How does a small helical protein grip a surface that is partly oily and partly charged? The site on this DUF2591 domain-containing protein from the Pseudomonas aeruginosa group mixes aromatic rings and valines with arginines and an aspartate, spread over strands, loops and helices. Every structure and outcome here is a computer prediction, with nothing measured in a laboratory.

The target sequence: MALHGSMVEVRASDLEGVALDWAVANAKTGKVLVFPEGEHFPPDGSISLNDDDFTLWLNDGEGDSEWWSPSTLWSQCGPLLDEHILSLRVAVEPKAGWEAVGGVKYSATAKDRDGCEKMAFGDTRMVATCRAVVEAELGALVSVPAELLC

The starting design, a 69-residue minibinder and the initial lead: SNNLTKKEQLKELIFLKFLHKYVVRSPKLSENQKKKIREHIKEIEGYIDALRNGESVDVDFEKYSKVPQ

In silico complex, binder last:
């Protein structure tokens, strides 16, 4: 099954869940593979989308994989933070009224290839981090498979 | 504190600008709130420009740290 005919543009700042994790994978590797393709193991460090259940998997090059979810797993988000993030902070004080807006608890700042700072927000540090990385690497608008958006 | 350097003021104003630009898109805010947020963005941009030109500014940061209304 091919996913490329079903791409939708989404603001990096609005990405969440598996769509956000997919975009991080795309930013990291340049290409998210589609599971399964052929008889060869996908390369070590590649990331595959299982298009049966729309889950993402980080491959080890030997036929094994682990769930890819940097927006929820610190073991995967931490290296992204170390590599890309200039600052990570609490964005709004509790009870300043911004909590009703949602998605603004934390901010993360990353630097793009041109040296421009990109700031993203999220309800968790990992979401803010992932959004900032995506925006810095892929830009403010990102094409994602439509199936990942709900 | 009110003892922020120009560099510290600039950094905080840039942060507030990004925050306002993010939240103004929220469907959870009224149009009146969004109008005030757009006004705040203009004021913040004005302060940023002044600081980059070497001018001193007196910014009420608490005003920009709360949701309008």
């Amino acid at each position: 099954m091919a996913l490329h005919g079903s791409m939708v543009e989404v603001r990096a700042s609005d990405l969440e869940g598996v769509a956000l994790d997919w975009a991080v994978a795309n930013a990291k590797t340049g290409k998210v593979l589609v599971f399964p393709e052929g008889e060869h193991f996908p390369p070590d460090g590649s990331i595959s989308l299982n298009d049966d259940d729309f889950t993402l998997w980080l491959n080890d090059g030997e036929g094994d994989s682990e769930w890819w979810s940097p927006s929820t797993l610190w073991s995967q988000c931490g290296p992204l933070l170390d590599e890309h993030i200039l600052s990570l902070r609490v964005a709004v004080e509790p009870k300043a009224g911004w909590e009703a807006v949602g998605g603004v608890k934390y901010s993360a700042t990353a630097k793009d290839r041109d040296g421009c700072e990109k700031m993203a927000f999220g309800d968790t540090r990992m979401v803010a981090t992932c959004r900032a990385v995506v925006e810095a690497e892929l830009g403010a608008l990102v094409s994602v498979p439509a199936e990942l958006l709900c | 504190s009110n003892n922020l350097t120009k560099k510290e003021q600039l950094k905080e104003l840039i942060f507030l600008k990004f925050l306002h630009k993010y939240v103004v898109r929220s469907p959870k805010l009224s149009e009146n709130q969004k109008k005030k947020i757009r006004e705040h963005i203009k004021e913040i941009e004005g302060y940023i420009d002044a600081l980059r030109n070497g001018e001193s500014v007196d910014v009420d940061f608490e005003k920009y740290s709360k949701v309008p209304q």

## Step 1: F15Y and L19V

In the binder's first helix, Phe15 rests on the target's Arg89, Ala91, Met119 and Phe121, and Leu19 on its Val92, Val104 and Phe121. How do F15Y and L19V together compare with the current lead?

Predicted binding is far weaker. Tyr15 hydrogen-bonds to the target's Ala91 backbone but leaves Phe121, while the shorter Val19 trades Val92 and Val104 for Trp98. Poorer hydrophobic packing may be responsible, through either mutation.

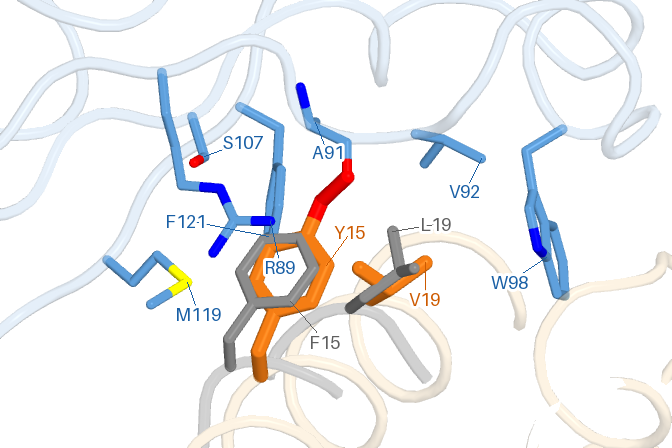
F15Y and L19V near the target's Ala91, Val92 and Phe121, with old side chains gray, new ones orange and target residues blue. Dashes in these pictures mark polar contacts in a single prediction; the text follows the consensus of the predictions, so the two can differ.

## Step 2: Y22F and R25A

Further along that helix, Tyr22 contacts the target's Ser13, Val104 and Phe121. Arg25 lies against the target's like-charged Arg11, hydrogen-bonds to Ser13 and forms a salt bridge with Asp14. Would Y22F with R25A bind more weakly or more strongly?

More weakly, the prediction says. Phe22 keeps its target neighbors and adds Gly103, but Ala25 only grazes Arg11. Losing the arginine's polar bonds is a plausible cause, though the missing tyrosine hydroxyl could also matter.

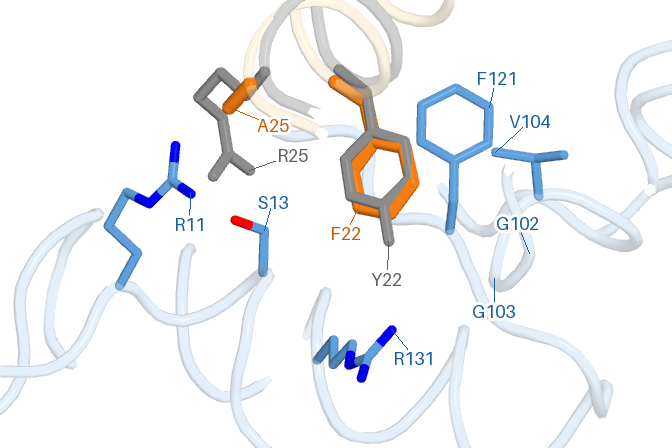
Y22F and R25A with the target's Arg11, Ser13, Val104 and Phe121.

## Step 3: P68A

Pro68, in the binder's tail, lies against the target's Trp98. Does the P68A variant bind more tightly than the current lead?

No, computed binding is weaker. Ala68 makes no lasting contact, although the binder's Leu19 and His20 now reach Trp98. Proline stacks well on aromatic rings and stiffens a loop, and alanine probably gives up both benefits.

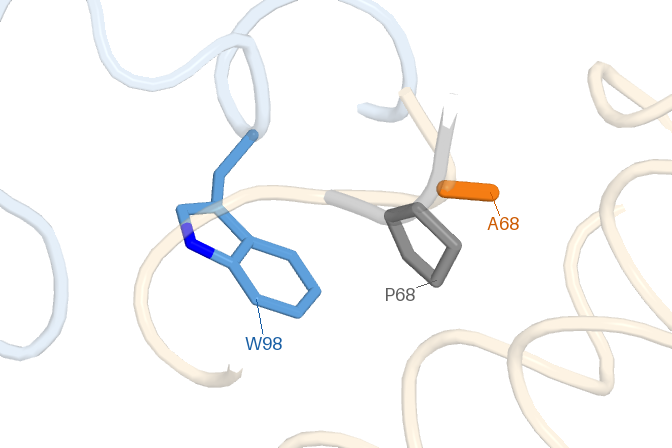
P68A beside the target's Trp98.

## Step 4: I37A

Ile37 reaches the target's Trp98 from the binder's second helix. Does I37A favor binding or disfavor it?

It is predicted to disfavor it. Ala37 falls short of the ring. The binder's Leu19 and His20 pick up that tryptophan, while its Val23 and Lys28 lose the target's Val101. A bulky side chain here seems to help seat the loop carrying both target residues.

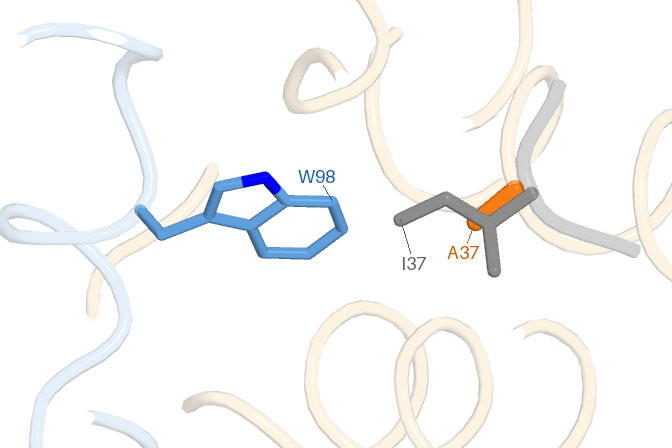
I37A beside the target's Trp98.

## Step 5: L19E

The binder's Leu19 sits among the target's Val92, Val104 and Phe121. How does L19E affect binding?

The modelled grip is much weaker. Glu19 keeps only Phe121, and a new hydrogen bond from the binder's Tyr22 to the target's Arg131 does not compensate. A carboxylate likely pays heavily for shedding water among nonpolar neighbors.

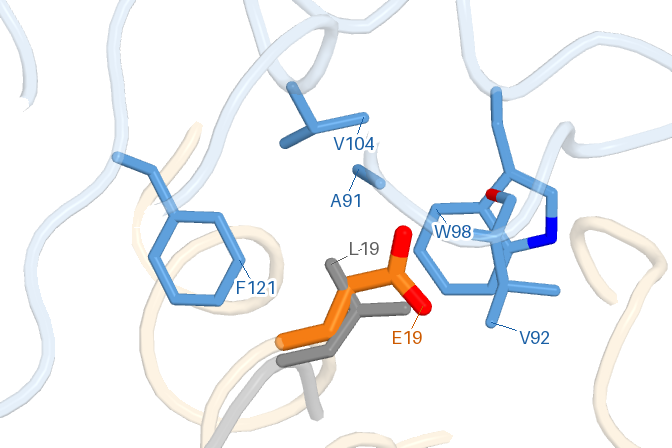
L19E with the target's Val92, Val104 and Phe121.

## Step 6: V23D and K66E

Val23, in the binder's first helix, contacts the target's Trp98 and Val101, while Lys66 in the tail just brushes its Ala96 and Trp98. Would V23D with K66E weaken binding or strengthen it?

They are expected to weaken it greatly. The variant has no reliably predicted placement, so its contacts cannot be read. A charge at the hydrophobic position 23 is the likelier culprit, but this pair cannot settle that.

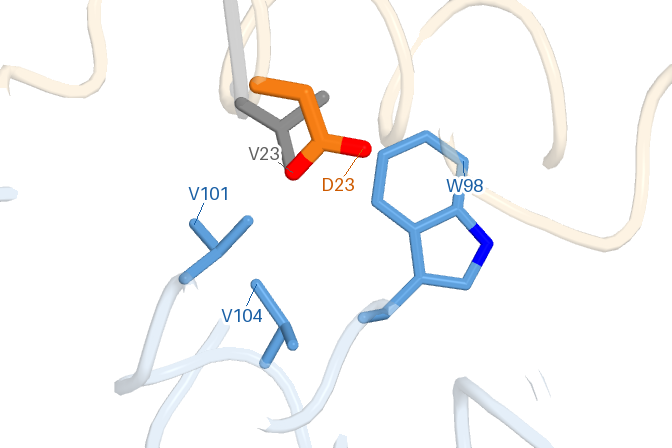
V23D, laid onto the earlier design's pose, with the target's Trp98, Val101 and Val104.

## Step 7: K28A and V67A

Lys28, in a binder loop, touches the target's Val101. The tail's Val67 lies on the target's Gly97 and Trp98 and forms a backbone-to-backbone hydrogen bond with Ala96. Do K28A and V67A tighten binding?

Yes, by prediction, and this variant becomes the current lead. Ala67 keeps the valine's contacts and Ala28 moves to the target's Ala100. The binder's Ser26 gains the target's Val101, while Leu19 loses Val104. Smaller side chains may let the loops nestle closer, though neither mutation can be credited alone.

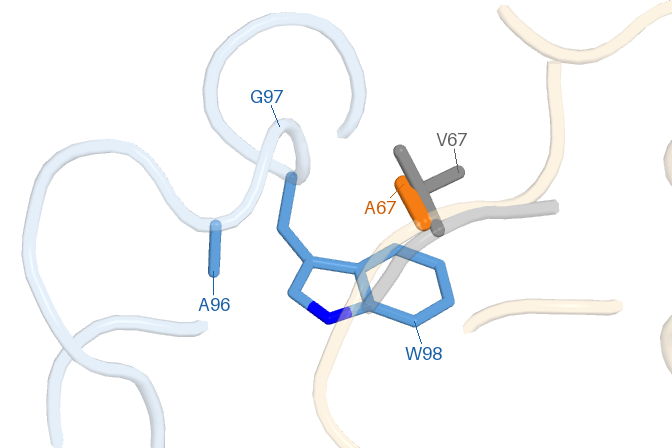
V67A with the target's Ala96, Gly97 and Trp98.

## Step 8: A67R

The binder's Ala67 now holds the target's Ala96, Gly97 and Trp98. Does A67R help or hinder?

It hinders predicted binding. Arg67 keeps those contacts and adds a hydrogen bond to the Gly97 backbone, but the binder's Ser26 loses the target's Val101. The long, charged side chain may disturb the fit more than its extra bond repays.

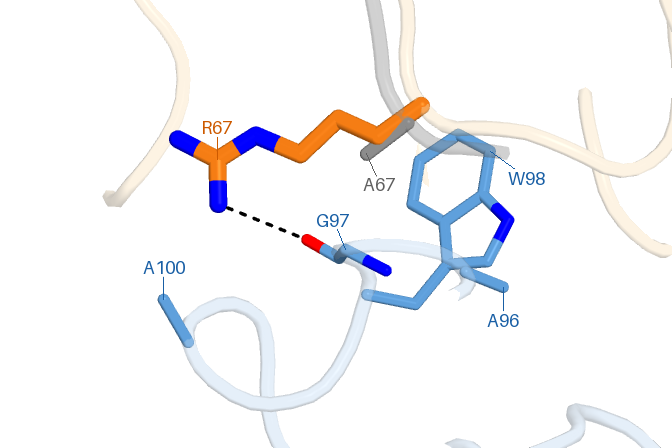
A67R with the target's Ala96, Gly97, Trp98 and Ala100.

## Step 9: K66R

The binder's Lys66 only skims the target's Ala96 and Trp98. How does K66R compare with the current lead?

Computed binding is about the same, so the lead stays. Arg66 is equally peripheral and keeps the positive charge, leaving little to change.

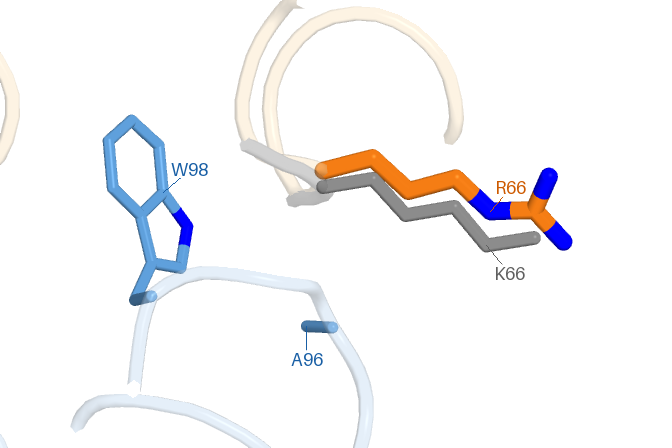
K66R near the target's Ala96 and Trp98.

## Step 10: F18G

Phe18, in the binder's first helix, leans on the target's Met119 and Phe121. Would G at this position, the mutation F18G, make binding weaker or stronger?

Stronger, according to the prediction, and F18G joins the lead. Gly18 hardly meets either residue, and glycine usually destabilizes helices, so the contacts do not explain the gain. Perhaps the ring was crowding this edge.

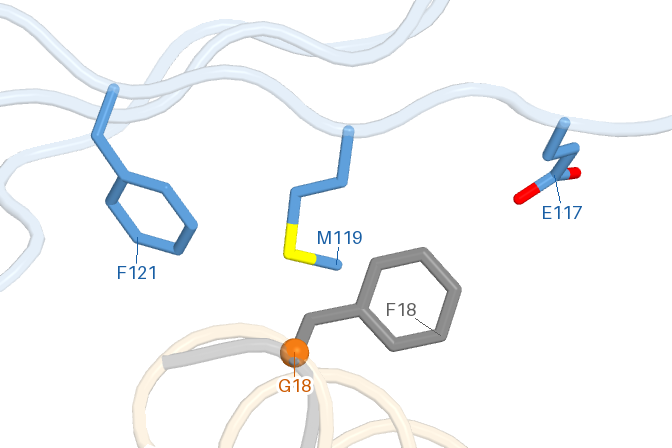
F18G with the target's Glu117, Met119 and Phe121.

## Step 11: A50K

Ala50, in the binder's second helix, makes no regular contact with the target. Does A50K give tighter binding?

No, predicted binding is essentially unchanged, and the mutation is not kept. Lys50 also stays clear, presumably too distant for its charge to matter.

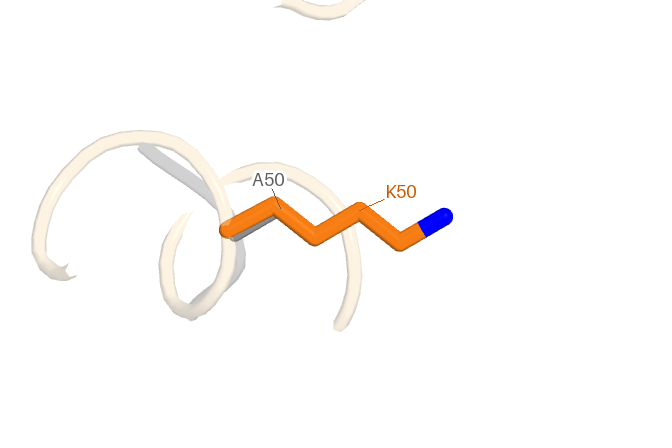
A50K, with no target residue close enough to draw.

## Step 12: L29V and A67V

The binder's loop residue Leu29 touches the target's Val101, and Ala67 meets its Ala96, Gly97 and Trp98. Do L29V and A67V favor binding or disfavor it?

The prediction is that they disfavor it. Both valines keep the same partners, but the binder's Ser26 loses the target's Val101 and Leu19 regains Val104. That reverses shifts seen in step 7, suggesting that alanine fits position 67 better, although L29V may share the blame.

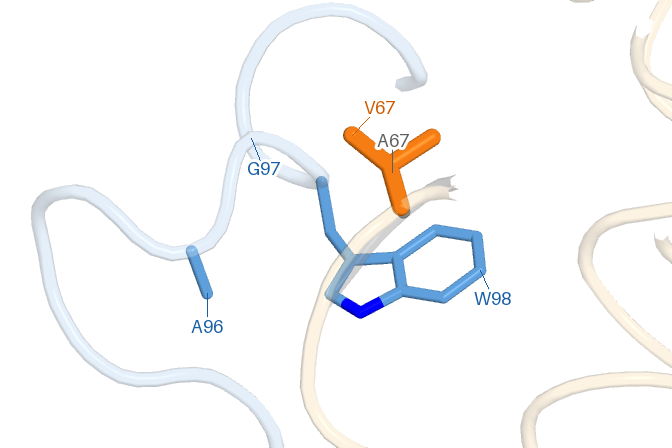
A67V with the target's Ala96, Gly97 and Trp98.

## Step 13: L19Q and R25F

The binder's Leu19 contacts the target's Val92 and Phe121, while Arg25 adjoins its Arg11 and bonds to Ser13 and Asp14. How does L19Q with R25F fare?

Modelled binding is far weaker. Gln19 hydrogen-bonds to the target's Trp98 and Ala91 backbone but leaves Val92, and Phe25 keeps only Arg11. The binder's Ile37 also loses Trp98. Each mutation plausibly mismatches its surroundings, putting an amide in an oily patch and a ring in a polar one.

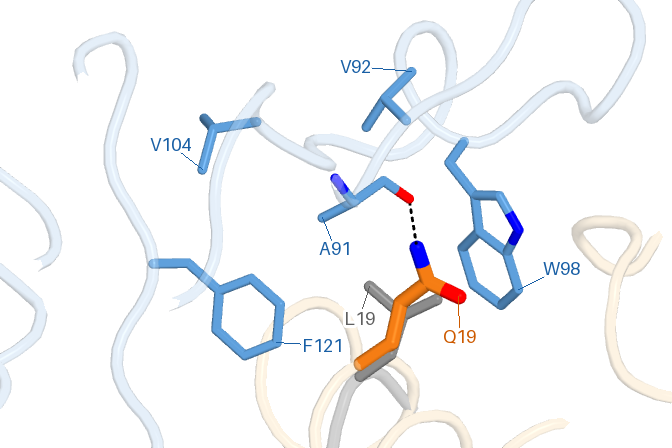
L19Q with the target's Ala91, Val92, Trp98 and Phe121.

## Step 14: N32H

Asn32, in the binder's second helix, lies off the interface. Would N32H weaken binding or strengthen it?

Probably neither: the predictions are roughly equal, and the lead is unchanged. His32 finds no target partner either.

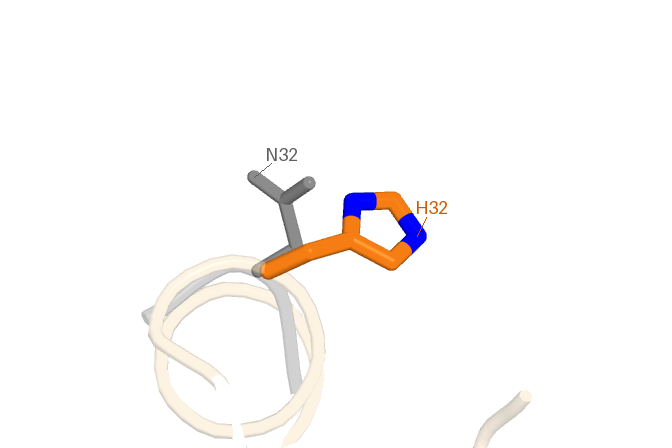
N32H, with no target residue within drawing range.

## Step 15: N3G and S65K

Asn3, near the binder's N-terminus, has no steady partner, while Ser65 in the third helix hydrogen-bonds through its backbone to the target's Trp98. Do N3G and S65K bind the target more tightly than the current lead?

Yes, computed binding is tighter, and both are carried forward. Gly3 stays away from the target and Lys65 keeps the same backbone bond, so the contacts offer no explanation. Lysine suits helices better than serine and might steady the tail, but either mutation could be responsible.

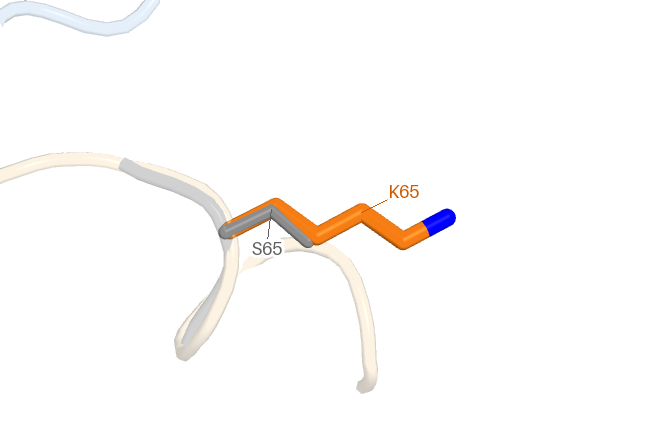
S65K, with no target residue near enough to draw.

## Step 16: H40Y

His40, in the binder's second helix, has no lasting target contact. Does H40Y favor binding or disfavor it?

Neither, the prediction suggests, so histidine stays. Tyr40 does not engage the target despite its larger ring.

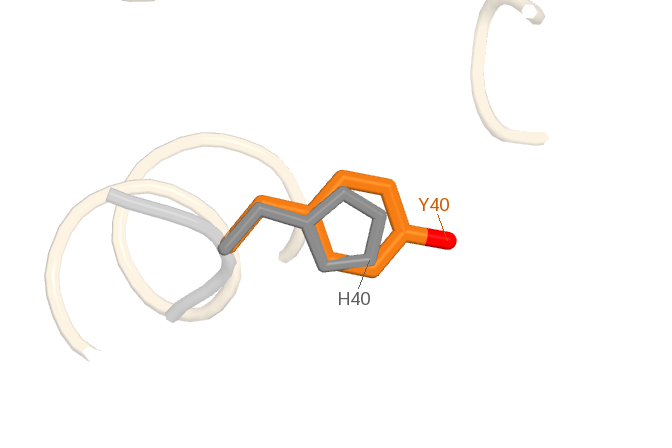
H40Y, with no target residue close enough to show.

## Step 17: V23E

The binder's Val23 rests against the target's Trp98 and Val101. How does V23E compare with the current lead?

It is predicted to bind far more weakly. Glu23 still touches both. However, the binder's Tyr22 shifts toward the target's Lys105, losing Ser13 and Gly103, including the hydrogen bond it makes to the Gly103 backbone in the lead. Together with step 6, this suggests that an acid is poorly tolerated on this nonpolar surface.

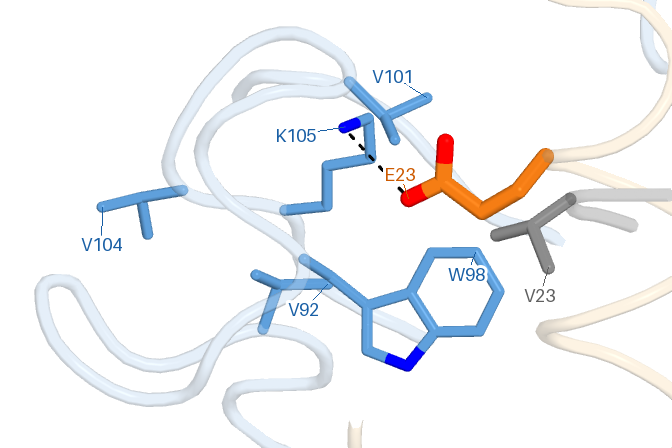
V23E with the target's Trp98, Val101, Val104 and Lys105.

## Step 18: F15Y

The binder's Phe15 lies on the target's Arg89, Ala91, Met119 and Phe121. Would F15Y alone bind more weakly or more strongly?

More weakly, by prediction. Tyr15 keeps all those neighbors and, as in step 1, hydrogen-bonds to the Ala91 backbone. Burying the hydroxyl may cost more than the bond returns.

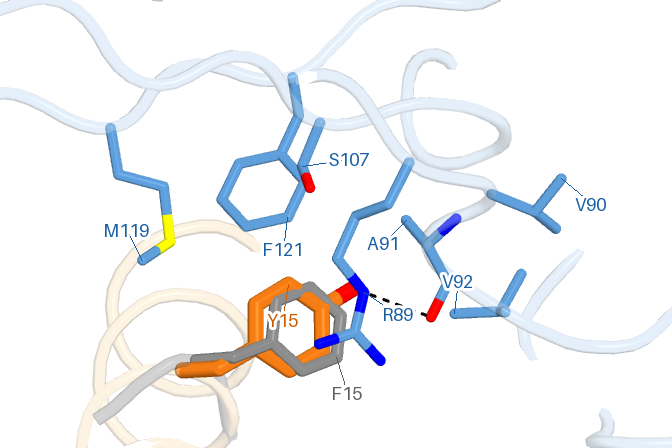
F15Y with the target's Arg89, Ala91, Met119 and Phe121.

## What does this target want from a binder?

The best design carries N3G, F18G, K28A, S65K and V67A. Its interface is confidently modelled, and its predicted binding is far stronger than the starting design's.

Its sequence: SNGLTKKEQLKELIFLKGLHKYVVRSPALSENQKKKIREHIKEIEGYIDALRNGESVDVDFEKYKKAPQ

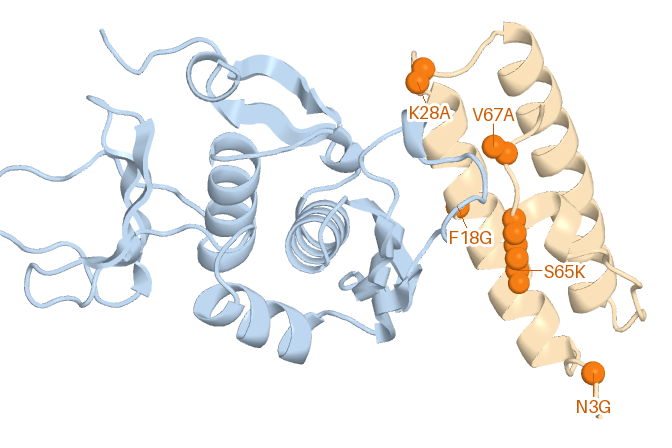
The final complex, with the target pale blue, the binder pale orange and side chains that differ from the start as orange spheres.

The predictions favor a hydrophobic face on the binder's first helix: Phe15 on the target's Ala91, Met119 and Phe121, Leu19 on Val92 and Phe121, and Tyr22 on Val104 and Phe121. The target's Trp98 is best surrounded by nonpolar side chains, here the binder's Val23, Ile37 and Pro68, with backbone hydrogen bonds from positions 65 and 67 pinning the tail to that target loop. The binder's Ser26, Ala28 and Leu29 cover the target's Ala100 and Val101.

Charges appear to belong at the rim, where the binder's Arg25 pairs with the target's Asp14 and its Glu12 with Arg89. Arg25 was only changed alongside other mutations, and Glu12 never was changed. Small residues are favored at binder positions 18 and 67, and possibly 28, while the swaps at 32, 40 and 50, and K66R, make little difference.

The predictions argue against acids at binder positions 19 and 23, against trimming Ile37 or Pro68, and against tyrosine at 15 or arginine at 67, where an added hydrogen bond still comes with weaker modelled binding.